Fitting a nanobody to a methyltransferase DNA-binding domain protein

A histidine projects from a helix of the target, offering a ring that can both form hydrogen bonds and rest against nonpolar side chains. The target is a methylated-DNA-[protein]-cysteine S-methyltransferase DNA binding domain-containing protein from Streptococcaceae, and the binder is a 124-residue nanobody. All structures and outcomes here are computed predictions, untested by experiment.

Target sequence: MVKEFEDLKPETQRILEEIKAVPYGQVSSYRDIALRAGLINGARQVARALHGLSESHHLPWWRIIRADGTIGMHGQGRLEQIRLLKLEGVEVTDRGKVKPKEK

Starting nanobody: QLQLVESGGGLVQAGGSLRLSCTASGRIYAMGWFRQGPGKEREFVASIRWSDGNTYYADSVKGRFTISRDNAKNTLYLQMNSLKSEDTAVYYCAKIEIGGNPLFLYNDLVYDVWGKGTRVTVSS

Structure prediction before any mutation:
């Protein structure tokens, strides 16, 4: 069942807003999104929001990485994240380290 | 409250086989296995989506491990064949209760409930 934005809990609304605010060709971390949404230690809440809402709310889920700068996904999810990041001009090393886009 | 109970761990010689089980209670969208070896970070092993039985494997275990489920018993299995010393780890069962984007089935952050783990030791 697809939930409308207005029916989401206030903290989930803030999480989605912060995810959507990550610009094309840039990345942010689960931790930083959580902090900007007003959540301490909220990285799991961000991941759960991406899992549950990324398709229905068209979230740029591939722009969200681990705080240490690496892709946090494995298998097919890792490959798809790398593919989408590369389409936006973001480089990812063989070890999964995401390089900041040069301005 | 224990919602996931793993069993089947033990000591096995390299080249051998072992089968892990995990009995769950409550709602299941997907279940999976993760492992943590000595001095290593926890890593994804395999997962299965409950509705259609689609399976997802880490490259390191493809062809050697088989994940399966028994819907009637709410039980997850991991058949581990051709075991190597690098498979030595504590194996954790985990589940996701509510569905979403299946690409996240590889991501440990989305798993809601975790077992206590069962130890697998592969000797040479």
């Amino acid at each position: 069942m697809v939930k409308e934005f207005e029916d989401l809990k206030p903290e989930t609304q803030r999480i989605l807003e912060e995810i959507k605010a990550v610009p094309y060709g840039q990345v942010s971390s689960y931790r930083d999104i959580a902090l900007r949404a007003g959540l301490i230690n909220g990285a799991r809440q961000v991941a759960r929001a991406l899992h549950g809402l990324s398709e229905s709310h068209h979230l740029p889920w591939w722009r969200i990485i681990r705080a240490d700068g690496t892709i946090g996904m494995h298998g097919q999810g890792r490959l798809e994240q790398i593919r989408l990041l590369k389409l936006e001009g973001v480089e990812v090393t063989d070890r999964g380290k995401v390089k900041p886009k040069e301005k | 409250q224990l919602q996931l109970v793993e069993s089947g761990g033990g000591l096995v010689q390299a080249g051998g086989s072992l089968r892990l089980s995990c009995t769950a209670s409550g709602r299941i969208y997907a279940m999976g296995w993760f492992r943590q070896g000595p001095g290593k970070e926890r890593e994804f092993v395999a997962s299965i989506r409950w509705s259609d039985g689609n399976t997802y494997y880490a490259d390191s275990v493809k062809g050697r491990f088989t994940i399966s489920r028994d819907n009637a018993k709410n039980t997850l299995y991991l058949q581990m064949n051709s075991l190597k010393s690098e498979d030595t780890a504590v194996y954790y069962c985990a589940k996701i209760e509510i569905g979403g984007n299946p690409l996240f089935l590889y991501n440990d952050l989305v798993y809601d409930v975790w077992g206590k783990g069962t130890r697998v030791t592969v000797s040479s």

That histidine is target His51. The starting nanobody meets it and the surrounding surface mainly through a loop stretch from Gly100 to Asp112. Numbering runs sequentially along each chain and follows no antibody scheme. Each step makes its replacements in the template, meaning the best nanobody so far.

Step 1. Is the Asn107→Ser variant a gain, a loss or neutral for predicted binding? Result: Neutral. Asn107 forms a hydrogen bond with target Tyr30, whereas the shorter serine only grazes target Gly72. That bond seems dispensable here, but with nothing gained the template keeps asparagine.

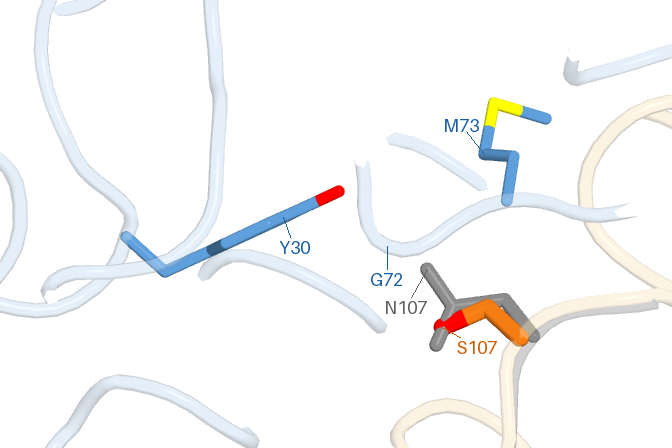
Asn107→Ser, with the old side chain gray, the new one orange, and target Tyr30, Gly72 and Met73 blue. Only one of the repeated predictions is pictured each time, with dashes for its possible hydrogen bonds; the text follows the consensus of the predictions, so the two can differ.

Step 2. With Asn101→Phe, is modelled binding tightened or loosened? Result: Seemingly neither. Both residues bond backbone to backbone with target His51 and lie against His51 and Glu55. Phenylalanine gives up a hydrogen bond to target Ser54 but rests on that serine and on target Trp61, so added packing may offset the lost bond. The template is unchanged.

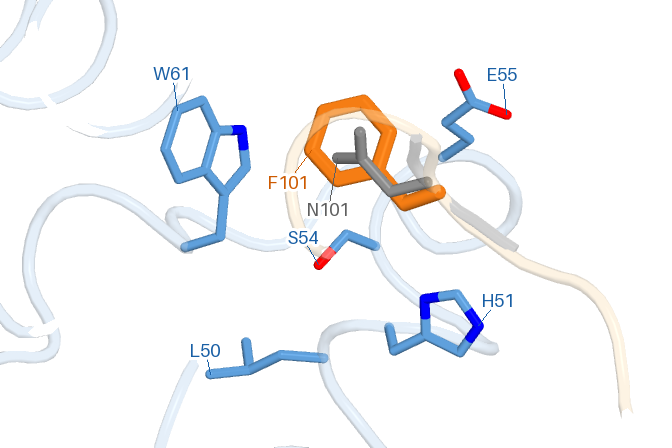
Asn101→Phe beside target His51, Ser54, Glu55 and Trp61.

Step 3. What is your verdict on Gly100→Gln: a help, a hindrance or neither for predicted binding? Result: A hindrance. The glycine backbone forms a hydrogen bond with target His51, while the glutamine variant cannot be placed reliably. The loop may need glycine's flexibility or small size, and Gly100 stays.

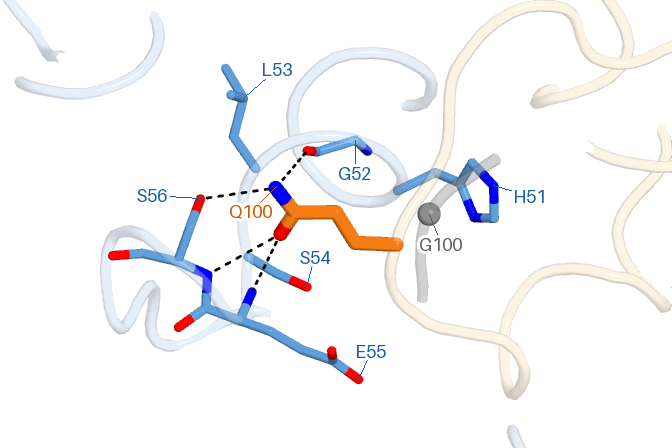
Gly100→Gln beside target His51, Gly52, Ser54 and Glu55.

Step 4. Would you label Ile98→Arg a gain, a loss or neutral for computed binding? Result: Gain. Either side chain only brushes target His51, and arginine finds no salt bridge. Binder Tyr106 picks up contact with target Gly77, but that also happens in step 2 without benefit, so the contacts leave the gain unexplained. Arg98 enters the template.

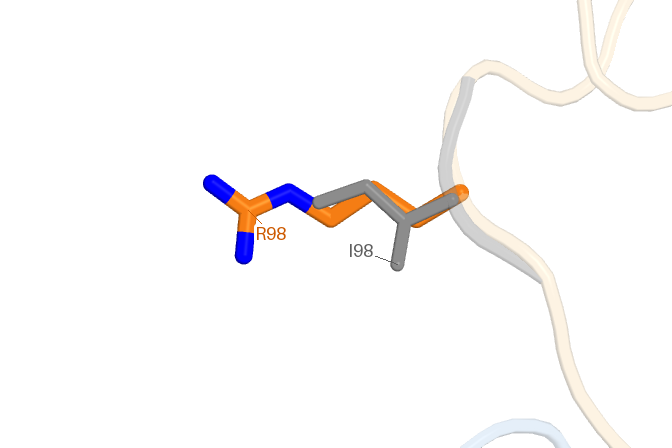
Ile98→Arg, with no target residue close enough to be drawn.

Step 5. With Ala30→Val and Phe104→Leu together, is predicted binding tightened or loosened? Result: Tightened, by the look of it. Binder position 30 has no lasting target contact before or after. Leucine occupies the same largely nonpolar patch as phenylalanine, formed by target Leu50, His51, Trp61 and Met73. The gain comes although binder Gly100 and Tyr106 lose hydrogen bonds to target His51 and Gln76, respectively, and binder Asn101 stops leaning on that histidine. Leucine may fit better, but this step cannot separate the replacements. Both are carried forward.

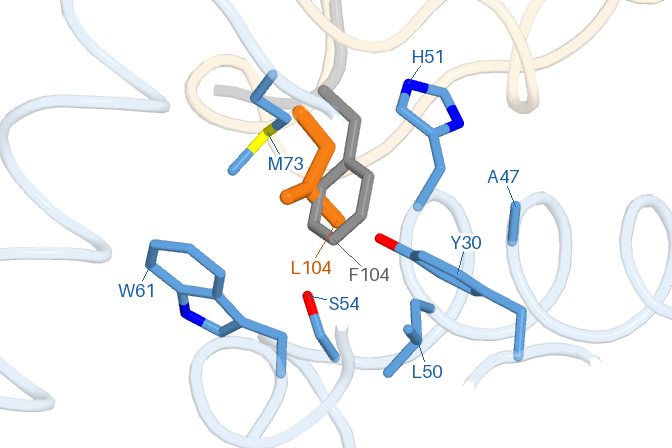
Phe104→Leu among target Leu50, His51, Trp61 and Met73.

Step 6. Is Gly99→Ala with Tyr106→Phe expected to help binding, hinder it or do neither? Result: Neither, really. Binder position 99 skims target His51 and Gly52 either way. Phe106 still lies along target His74, Gly75 and Gln76, though without tyrosine's contact with Gly77 or its backbone bond to His74. The tyrosine hydroxyl appears inessential, at least in this pairing. Neither replacement is kept.

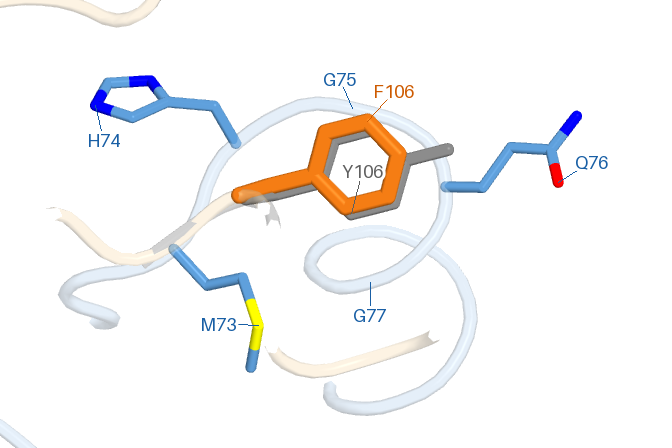
Tyr106→Phe beside target His74, Gly75, Gln76 and Gly77.

Step 7. Does Leu105→Asn count as a gain, a loss or neutral for modelled binding? Result: Gain. Leucine makes only glancing contact with target His51, while asparagine forms a hydrogen bond with it. A small amide probably suits this spot because it can satisfy a polar group that a hydrocarbon cannot. Asn105 joins the template.

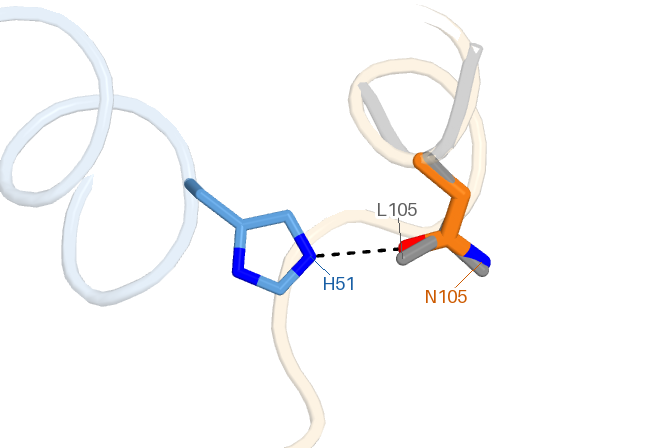
Leu105→Asn beside target His51.

Step 8. Does Asn101→Arg tighten or loosen predicted binding? Result: It appears to loosen it greatly. The backbone bond to target His51 survives, but the hydrogen bond to target Ser54 and contact with target Glu55 go. Arginine settles against target Trp61, which binder Leu103 no longer covers. Since phenylalanine is also bulky and forfeits the Ser54 bond harmlessly, the likelier trouble is the new charge or the disturbance of Leu103. Asn101 stays.

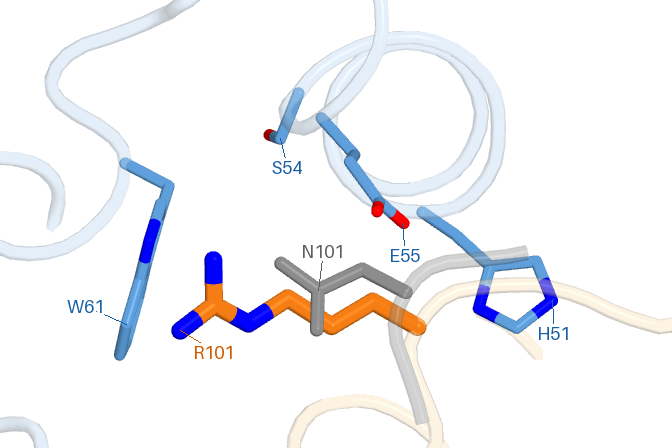
Asn101→Arg with target His51, Ser54, Glu55 and Trp61.

Step 9. How would you judge Tyr29→Phe: a help, a hindrance or neither for computed binding? Result: A hindrance. Tyr29, outside the main binding loop, rests against target His51, whereas phenylalanine keeps no consistent target contact. The hydroxyl may hold the ring in position, and the template retains it.

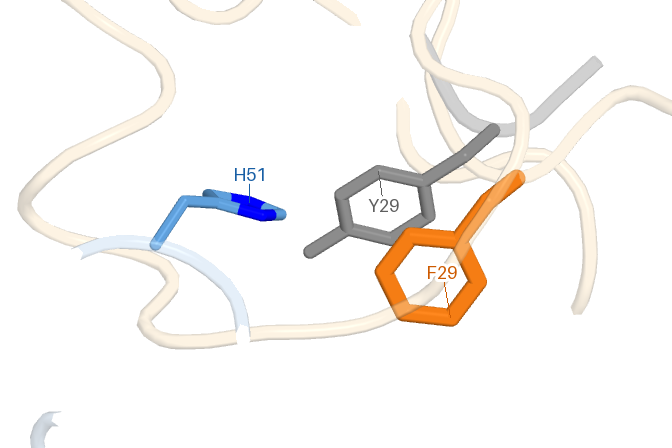
Tyr29→Phe near target His51.

Step 10. Is Gly100→Gln with Val110→Tyr a gain, a loss or neutral for predicted binding? Result: A large loss. In the template, Gly100 lightly touches target His51 and Glu55, and Val110 sits against target Ala47 and His51. The variant has no dependable bound arrangement. Tyrosine may crowd the helix, but Gly100→Gln is already unfavorable alone, so tyrosine's share is unknown. Both are dropped.

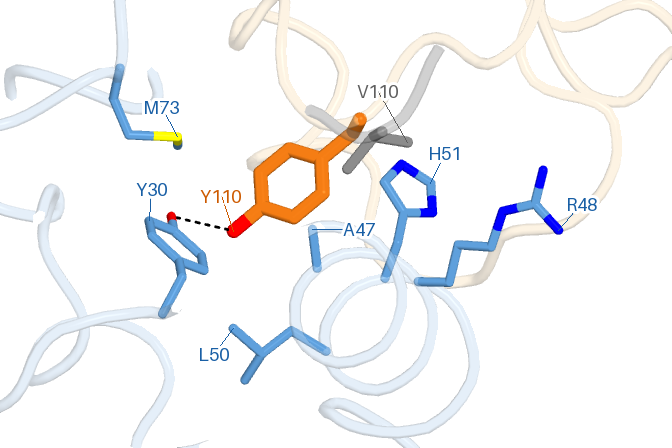
Val110→Tyr beside target Ala47, Arg48 and His51.

Step 11. With Leu104→Phe, is modelled binding tightened or loosened? Result: Much loosened, by the look of it. Phenylalanine meets the same target Leu50, His51, Trp61 and Met73, but binder Tyr106 loses its backbone bond to target His74. The larger, stiffer ring may shift the loop. This reversal isolates position 104 and supports leucine in the present template, where it remains.

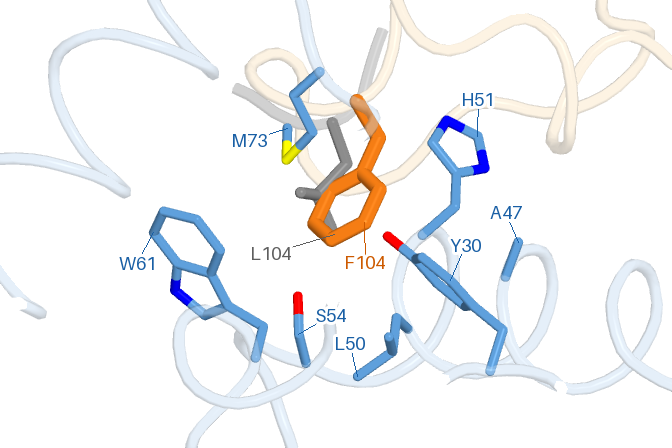
Leu104→Phe among target Leu50, His51, Trp61 and Met73.

Step 12. Could you give a verdict on Arg98→Ile: a help, a hindrance or neither for predicted binding? Result: A hindrance. Both residues scarcely reach target His51. Binder Arg42 is no longer close to target Arg44, but separating like charges should if anything help. The outcome agrees with step 4, again without an explanation in the contacts, and Arg98 stays.

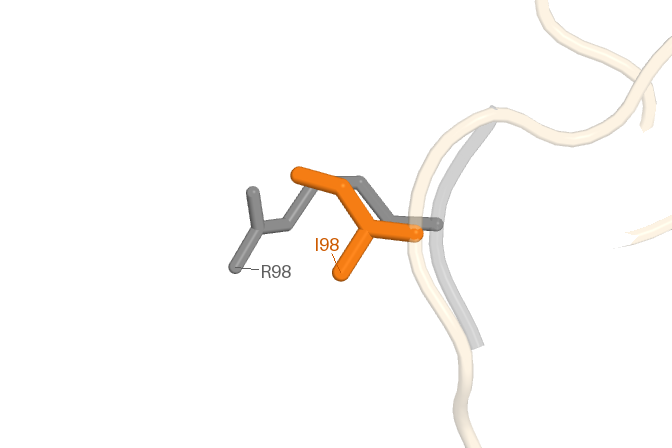
Arg98→Ile, with no target residue near enough to show.

Step 13. How would you label Val110→Gly with Asp112→Tyr for computed binding: gain, loss or neutral? Result: A large loss. The pair removes both the side chain that meets target Ala47 and His51 and the carboxylate that forms a salt bridge with target Arg48. No trustworthy placement emerges, and either replacement or both could be responsible. The template stands.

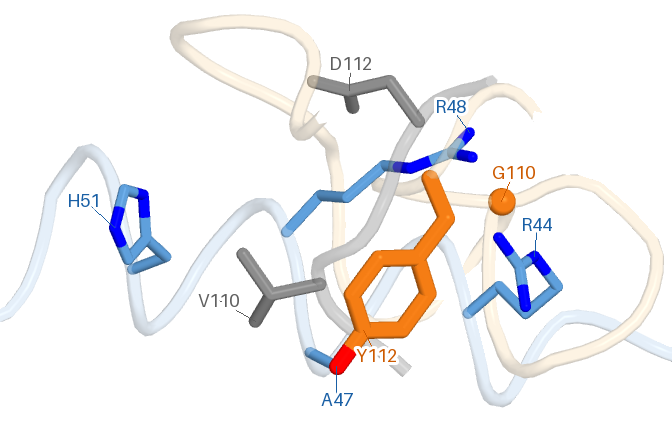
Val110→Gly and Asp112→Tyr laid onto the earlier design's pose, with target Arg44, Ala47, Arg48 and His51.

Step 14. Is binding expected to tighten or loosen with Val110→Ile? Result: To loosen, it seems. Isoleucine keeps valine's contacts with target Ala47 and His51 and adds Arg48, while binder Asn107 loses contact with target Met73. The extra carbon may nudge the loop out of a snug fit, so Val110 is retained.

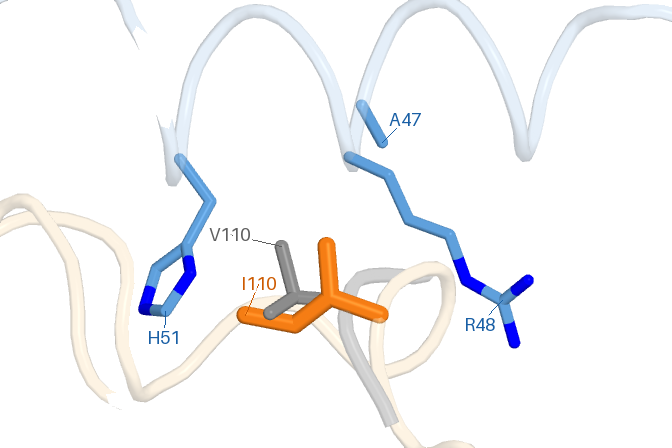
Val110→Ile against target Ala47, Arg48 and His51.

Step 15. Is Tyr106→Leu with Leu109→Pro a help, a hindrance or neither for predicted binding? Result: A severe hindrance. In the template, Tyr106 lies along target His74 and Gly75, and Leu109 against target Tyr30 and Ala47. The variant's position on the target is uncertain. Losing the aromatic ring could matter, as could proline's restriction of the backbone, and the two cannot be separated here. Neither is adopted.

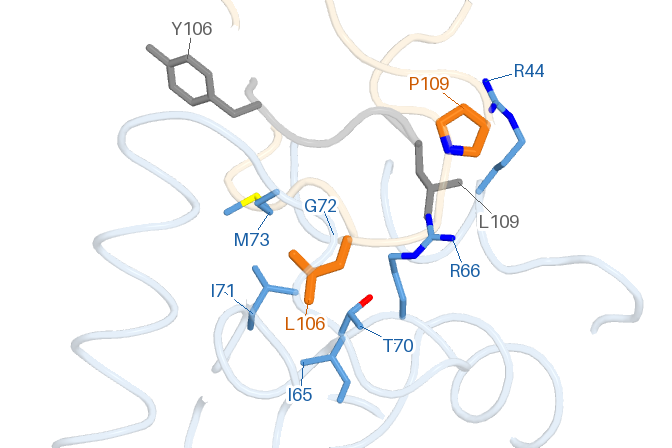
Tyr106→Leu and Leu109→Pro laid onto the earlier design's pose, with target Arg44, Arg66, Gly72 and Met73.

Step 16. Is the Tyr106→Ala variant a gain, a loss or neutral for modelled binding? Result: Loss. Alanine still touches target His74 but loses the backbone bond to it, and both this position and binder Tyr56 lose their packing against target Gly75. Phenylalanine also lacks that bond in step 6 without a penalty, which points to the missing ring as the likelier cause. Tyr106 stays.

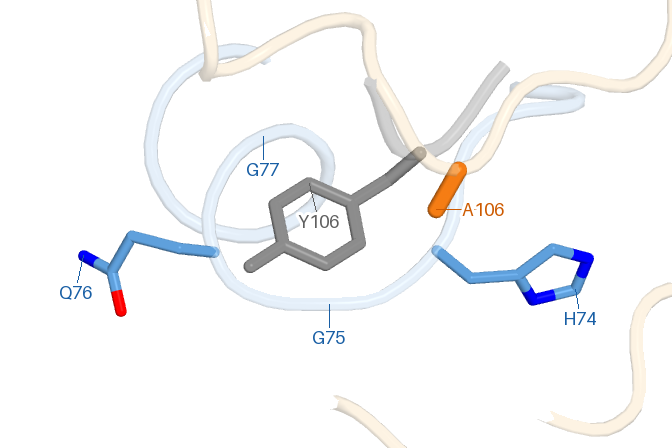
Tyr106→Ala beside target His74, Gly75, Gln76 and Gly77.

The best design overall is the template from step 7, carrying Ala30→Val, Ile98→Arg, Phe104→Leu and Leu105→Asn. It is predicted to bind far better than the starting nanobody, and its interface is modelled with confidence.

Final nanobody: QLQLVESGGGLVQAGGSLRLSCTASGRIYVMGWFRQGPGKEREFVASIRWSDGNTYYADSVKGRFTISRDNAKNTLYLQMNSLKSEDTAVYYCAKIERGGNPLLNYNDLVYDVWGKGTRVTVSS

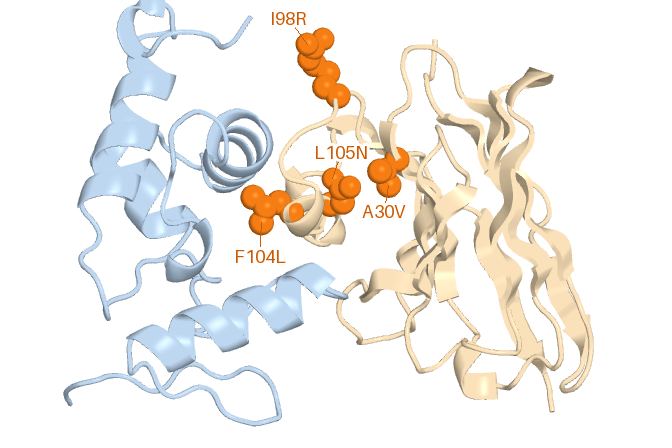
The final complex, with the target pale blue, the binder pale orange and side chains that differ from the start as orange spheres.

The predictions favor a binder that surrounds target His51 with both polar and nonpolar partners: tyrosine at 29, a backbone bond from 101, a small amide at 105, leucine at 104 and valine at 110. They also favor glycine at 100 and, for unclear reasons, arginine at 98. An aromatic ring at binder position 106 suits the target loop at His74 and Gly75. Binder Leu103 on target Trp61, Leu109 on target Tyr30 and Ala47, and Asp112 paired with target Arg48 extend the interface, though none is changed alone.

Serine at binder position 107 and phenylalanine at 101 are tolerated in the starting design. The predictions disfavor glutamine at 100, arginine at 101, extra bulk at 104 or 110, and removing the hydroxyl at 29 or the ring at 106.